# A helical minibinder against a BON domain-containing protein

Target, a BON domain-containing protein from the Telluria group: MKTLLSTSILAAMLALTGCAPTTVTSANDAYVADSVVTANVKSALALQPGLNPAEIYVETYQGNVQLGGFVSSQQEIDTALAAARSVAGVKLVTNDMRLK

Starting design, a 90-residue minibinder: SELRRMIRRLRRMIRELRRLIRELAASASSEEEFQLLDYMIWVQRSMEELLAEVERAEREGGASESKLRGLEFRVEIQERRMAKIKEALQ

Predicted starting complex, target first:
């Protein structure tokens, strides 16, 4: 009874914004959520032979991907950077990886 | 333990960052200040996620040397981010 009234108020607010988000969603068609970018970069790293993806952490801020961790060689650093750059939604890759 | 030291460092940084966020949010008026505020909030979330990982490792009785080294490096990243935030606020 009282909970139904509260639910109705929230539903009305969501319904009003529902029409607007369709337009905003269209304006953000090129936007890829940072969490999705992070997951896809992690997947791309896992596909690279010679990389241990568990040793590379990945964070994304507004399409700027930061890679960190300890890798065995400069070639692994270069490979990881290239793999991250190939992922949709990545605007910039920052290297914070170090050699073991 | 190393994990407990990491927890104390992270908690101290999170408390300080929350204070800086409140102060900037109360006074911010320029696009640059709003952009810095957004970054600070993102850093706070990153710190909280790392803290949860370190706390989990402590509850599990520790972590391998390579995991500890990785966690320590990530705490150092957060310390560098905090230093840059403070520099930008000067």
């Amino acid at each position: 009874m009282k909970t139904l009234l509260s639910t109705s108020i929230l539903a009305a607010m969501l319904a009003l914004t529902g029409c607007a988000p369709t337009t905003v969603t269209s304006a953000n068609d090129a936007y890829v959520a940072d969490s999705v970018v992070t997951a896809n970069v992690k997947s791309a790293l896992a596909l690279q032979p010679g990389l241990n993806p568990a040793e590379i952490y990945v964070e994304t801020y507004q399409g700027n991907v930061q890679l960190g961790g300890f890798v065995s060689s400069q070639q692994e650093i270069d490979t990881a950077l290239a793999a991250a750059r190939s992922v949709a939604g990545v605007k910039l890759v920052t290297n914070d990886m170090r050699l073991k | 333990s190393e994990l407990r030291r990491m927890i104390r460092r992270l908690r101290r940084m999170i408390r300080e960052l929350r204070r800086l966020i409140r102060e900037l949010a109360a006074s911010a008026s320029s696009e640059e200040e709003f952009q810095l505020l957004d970054y600070m909030i993102w850093v706070q979330r990153s710190m909280e996620e790392l803290l949860a990982e370190v706390e989990r490792a402590e509850r599990e009785g520790g972590a391998s040397e390579s995991k500890l080294r990785g966690l320590e490096f990530r705490v150092e990243i957060q310390e560098r981010r905090m230093a840059k935030i403070k520099e930008a606020l000067q």

The site comprises the target's strand residues Y57, E59, T60, Y61 and Q66, together with loop residues Q62, F70, D96 and R98. Helix 2 of the binder covers the stretch from E59 to Q62, while helix 3 reaches from F70, D96 and R98 across to Y57 and E59. All structures and binding effects described here are computed predictions, not experimental findings.

Each candidate carries one mutation in the binder and is compared with the working design, the best sequence up to that point.

## The charged residues of helix 3

The predicted interaction between the target and the E76K variant suffers greatly. Neither glutamate nor lysine holds a lasting contact here, but the binder repositions and its D38 loses a hydrogen bond to target Q62. The charge reversal may be unwelcome on a helix that faces target R98, although the contacts do not establish this.

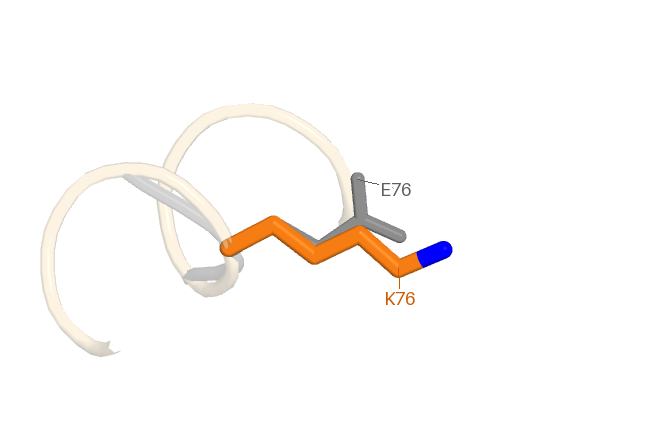
E76K, with no target residue near enough to draw; in the close-ups, old side chains are gray, new ones orange and target residues blue. In every panel, a dashed line is a polar contact in that particular model; the text follows the consensus of the predictions, so the two can differ.

The R81L variant is predicted to bind the target far worse. The arginine forms a salt bridge with target E59 and a hydrogen bond to Q66, whereas with leucine no reliable binding arrangement emerges. A hydrocarbon side chain can supply neither bond and probably leaves the carboxylate poorly compensated.

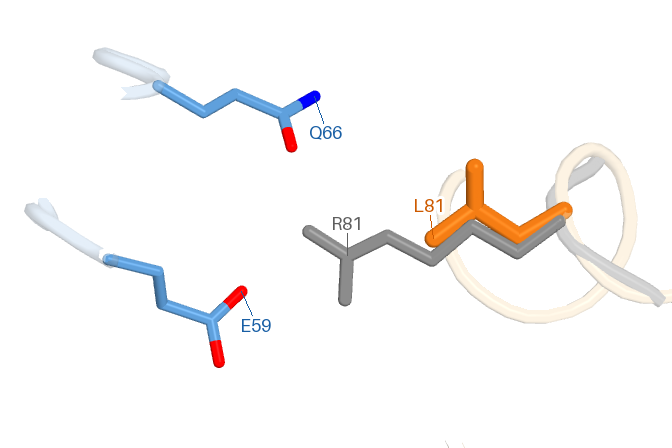
R81L laid onto the earlier design's pose, with target E59 and Q66.

R69G is probably a looser binder than the working design. The arginine rests against target F70, which glycine only grazes. As the binder resettles, its F73 also loses that ring, though its R80 moves away from the like-charged target R98. Reduced coverage of F70 and glycine's low helix propensity may both contribute.

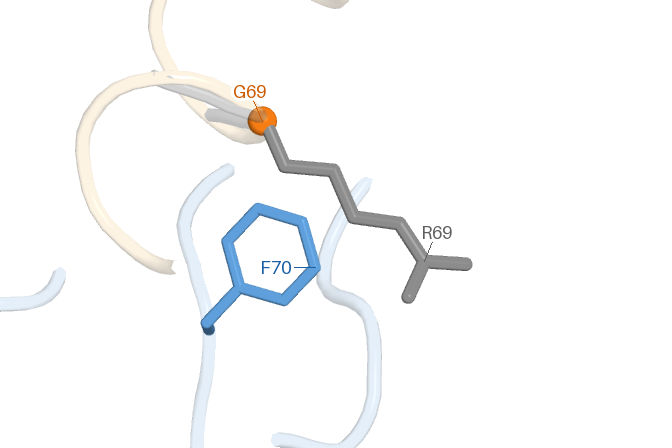
R69G beside target F70.

## The central contacts of helices 2 and 3

With W42Y, the modelled interface is much poorer than that of the working design. The tryptophan lies across target E59, T60 and Y61 and hydrogen-bonds to the T60 backbone; the tyrosine variant cannot be placed with confidence. Aromatic character alone seems insufficient, perhaps because the site needs the breadth of the indole or the position of its NH.

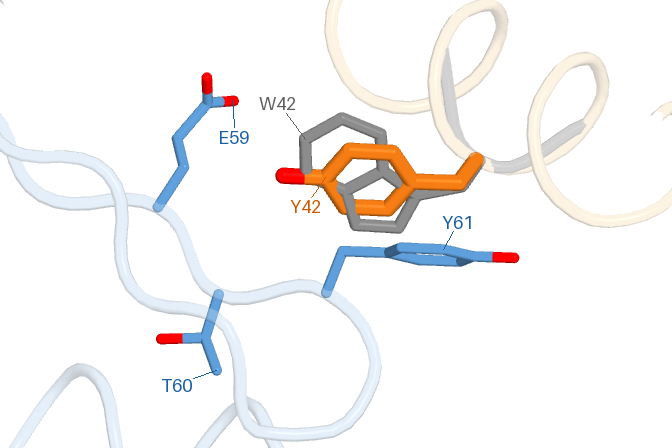
W42Y laid onto the earlier design's pose, with target E59, T60 and Y61.

In the model, placing G70M in the working design appears favorable to binding. Glycine has no persistent contact, but methionine reaches target E55 and G69 as the binder adjusts its position. The flexible, nonpolar side chain plausibly fills vacant space while also steadying the helix. G70M is carried forward into the working design.

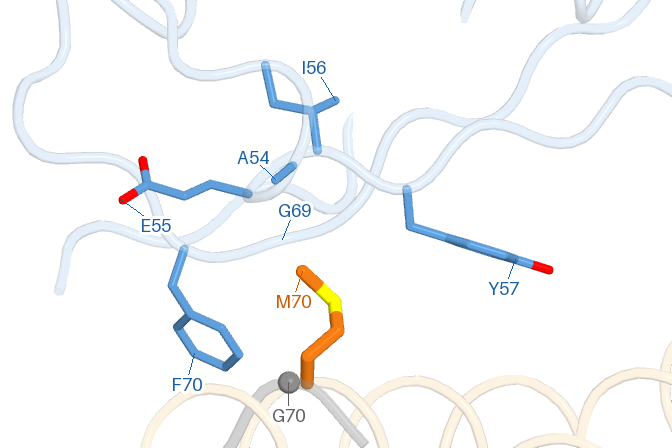
G70M among target residues A54 to Y57, G69 and F70.

R81H is likely to leave affinity unchanged. Histidine replaces the bonds to target E59 and Q66 with a hydrogen bond to E59. The binder moves, bringing its F73 against target G69 and its E76 into a salt bridge with target R98, while its S46 loses a hydrogen bond to E59 and its E49 withdraws from that like charge. Taken with R81L, this suggests that E59 needs a polar partner here, though not necessarily a charged one.

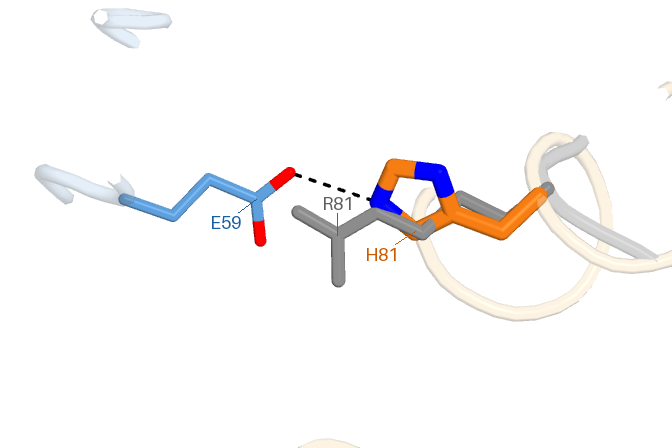
R81H beside target E59.

The interaction of the W42K variant with the target is expected to deteriorate sharply. In place of tryptophan's contacts with target E59, T60 and Y61, there is no dependable complex. Lysine could in principle pair with E59, but like tyrosine it lacks the broad indole surface that this patch appears to require.

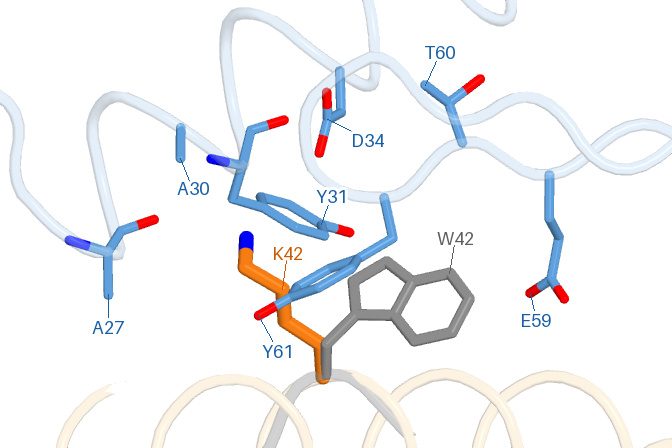
W42K laid onto the earlier design's pose, with target residues including E59, T60 and Y61.

The Q78K variant binds about as well as the working design, according to the prediction. Glutamine has no regular partner, whereas lysine hydrogen-bonds to target Y57 and forms a salt bridge with E59. The binder shifts, its E76 pairs with target R98, and its S46 and E49 both leave E59. The new bonds may simply offset the lost one and the cost of desolvation.

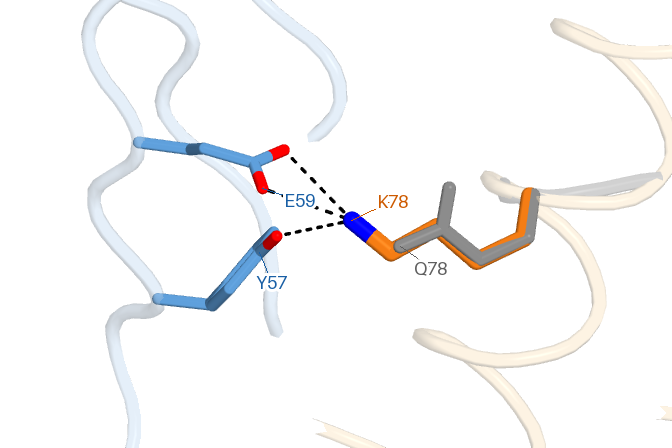
Q78K with target Y57 and E59.

## The flanks of the interface

Q35K is probably indistinguishable from the working design in affinity. Glutamine brushes target Y61 and Q62, and lysine, with the binder somewhat displaced, brushes only Y61. Such marginal contacts presumably contribute little.

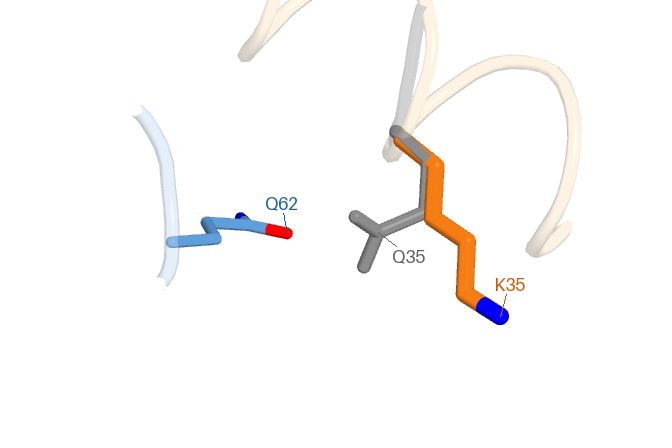
Q35K near target Q62.

The interface computed for R74T is about as good as that of the working design. Both arginine and threonine sit against target Y57. In the altered arrangement, binder R69 gains a salt bridge with target E55, and binder M70 meets target Y57 and F70. Position 74 therefore seems not to need a positive charge, although these gains could mask a loss.

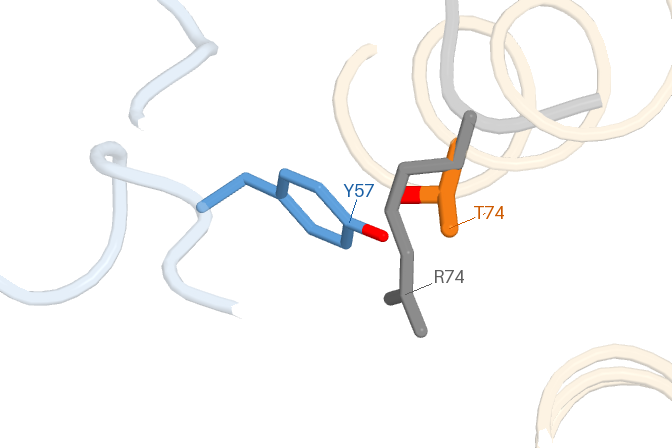
R74T beside target Y57.

R69F appears unfavorable to predicted binding. The arginine leans on target F70, but phenylalanine keeps no stable contact, so the two rings do not pair. Together with R69G, this suggests that reaching F70 takes a long, flexible side chain.

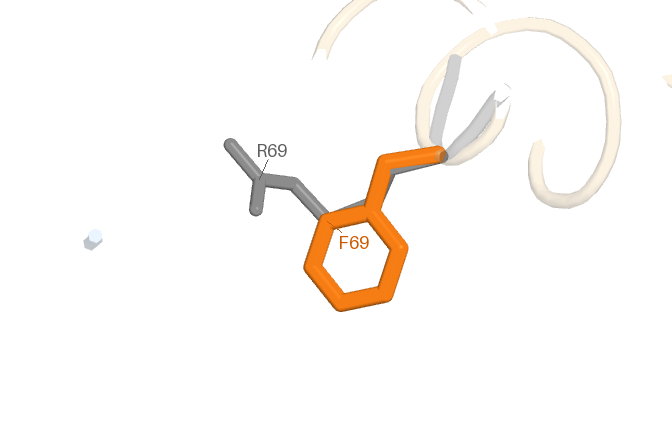
R69F, with no target residue near enough to draw.

## The nonpolar positions and their neighbors

I77L is likely an improvement in binding. Isoleucine only skims target Y57 and Q66, while leucine settles against Q66. Binder E76 also gains the salt bridge with target R98, and binder E49 moves clear of target E59. Both changes occur in the neutral R81H and Q78K candidates too, so the benefit more plausibly comes from leucine's fit and its greater helix propensity. I77L joins G70M in the working design.

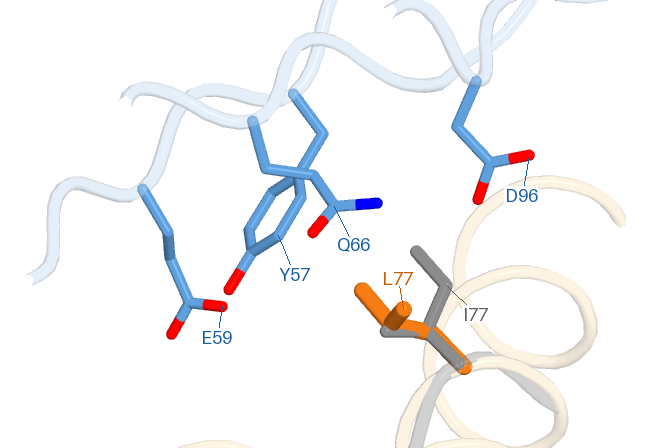
I77L with target Y57, E59, Q66 and D96.

The modelled interaction with the target is unaffected by L36F. Neither leucine nor phenylalanine engages the target consistently, so the larger ring probably has nothing to add.

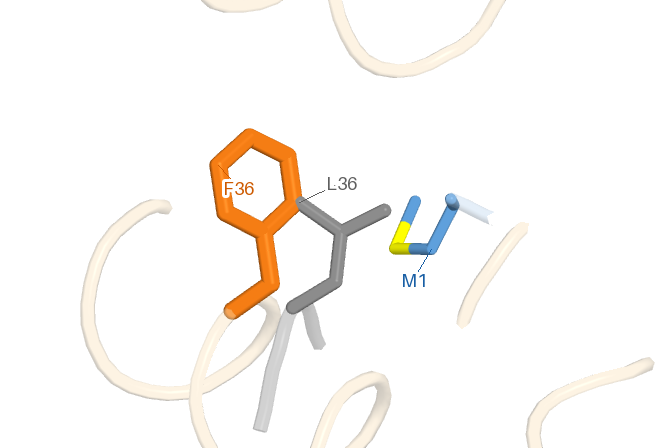
L36F near target M1.

The R74W variant is expected to bind far more weakly. Tryptophan keeps arginine's contact with target Y57 and extends to E59, but the binder is displaced: its E76 loses target R98 and its E49 again approaches E59. Since threonine is tolerated, the likely problem is rigid bulk crowding the strand rather than loss of charge.

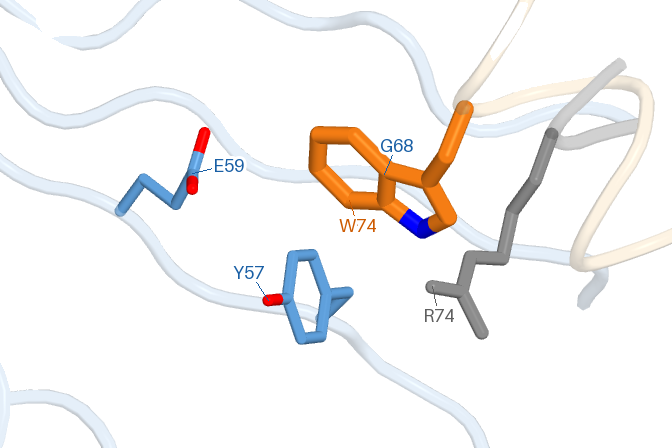
R74W with target Y57, E59 and G68.

M70F is probably a much looser binder than the working design. The ring retains methionine's contacts with target E55 and G69 and adds I56 and Y57, so the contacts alone do not explain the decline. One possibility is that a space left empty by glycine accommodates a pliable chain but not a rigid ring.

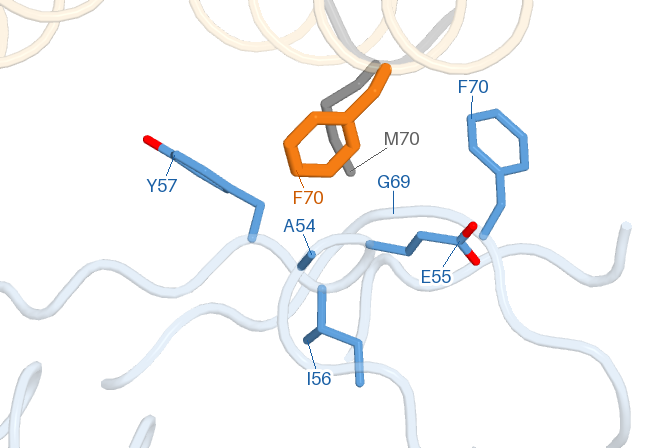
Binder mutation M70F among target residues A54 to Y57, G69 and F70.

## The N-terminal part of helix 2

For Q35S, the predicted interface is on a par with that of the working design. Serine retains glutamine's faint contact with target Y61 and gives up the one with Q62. As with lysine, the result points to a permissive position at the rim.

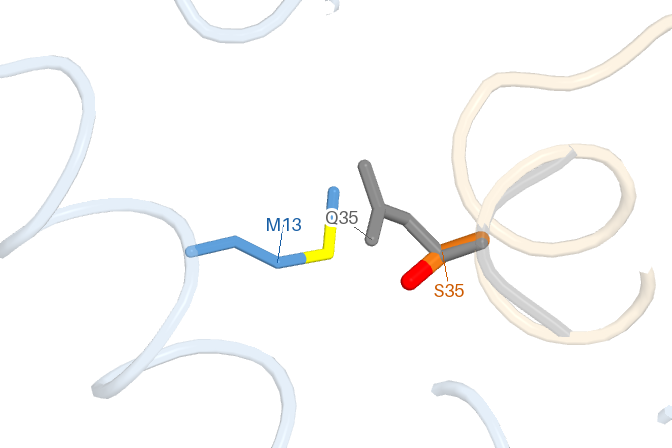
Q35S near target M13.

D38S seems inconsequential for computed binding. Aspartate hydrogen-bonds to target Y61 and Q62, whereas serine merely skirts Y61; elsewhere, binder M70 gains contact with target I56. The two bonds may be worth little because water can replace them, or the new contact may compensate.

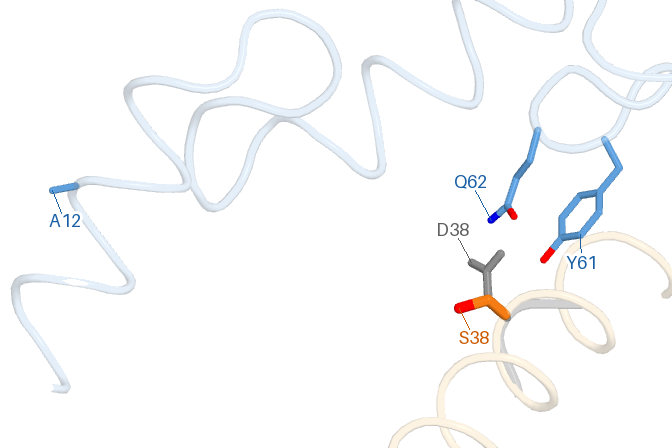
D38S with target A12, Y61 and Q62.

E32H is likely neutral for affinity. Neither glutamate nor histidine forms a sustained contact with the target, consistent with a position outside the binding surface.

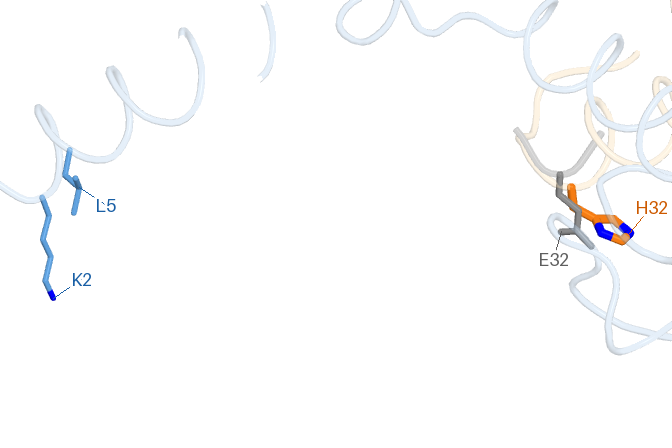
E32H near target K2 and L5.

The predicted interaction is essentially unchanged in the Y39F variant. Phenylalanine preserves both the contact with target Y61 and the backbone hydrogen bond to it. With a change in the binder's placement, the ring also meets target M13, and binder K84 meets target L16, to no net benefit. The tyrosine hydroxyl thus appears dispensable.

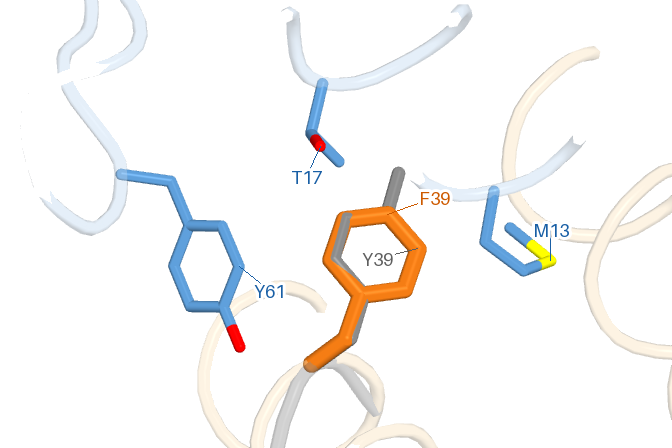
Y39F with target M13, T17 and Y61.

## What the target asks of a binder

The best design overall carries G70M and I77L. Its modelled interface is confident, and it is predicted to bind far better than the starting design.

Final design: SELRRMIRRLRRMIRELRRLIRELAASASSEEEFQLLDYMIWVQRSMEELLAEVERAEREGGASESKLRMLEFRVELQERRMAKIKEALQ

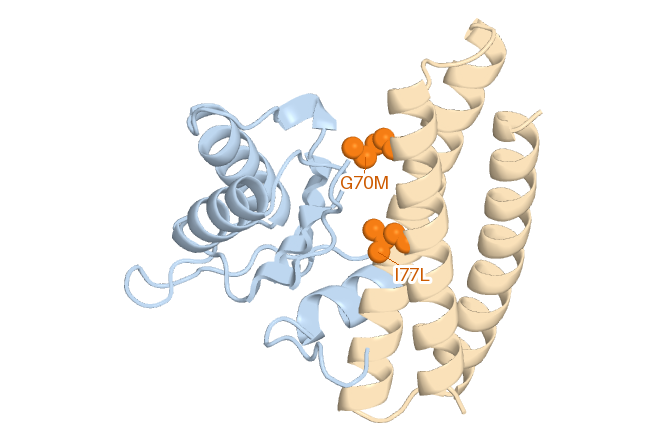
The final complex, with the target in pale blue, the binder in pale orange and the side chains that differ from the start as orange spheres.

On helix 2, the predictions favor tryptophan at position 42, spanning target E59, T60 and Y61. Either tyrosine or phenylalanine serves at position 39 against target Y61. Positions 32, 35, 36 and 38 tolerate the mutations tried and offer no evident gain.

On helix 3, they favor flexible, moderately sized nonpolar side chains: methionine at 70 against target E55 and G69, and leucine at 77 against target Q66. Position 81 needs a polar partner for target E59, either arginine or histidine. Arginine is preferred at 69, beside target F70, and glutamate at 76, where it pairs with target R98 in the final design. Binder F73 covers target G68, F70, D96 and R98, binder R80 pairs with target D96, and binder S46 hydrogen-bonds to target E59, but none of these is tested by mutation.

The predictions argue against tyrosine or lysine at 42, leucine at 81, lysine at 76, glycine at 69, and the aromatic rings tried at 69, 70 and 74. Additional contacts do not by themselves improve modelled binding; this target appears to reward side chains that fit its surface without crowding it.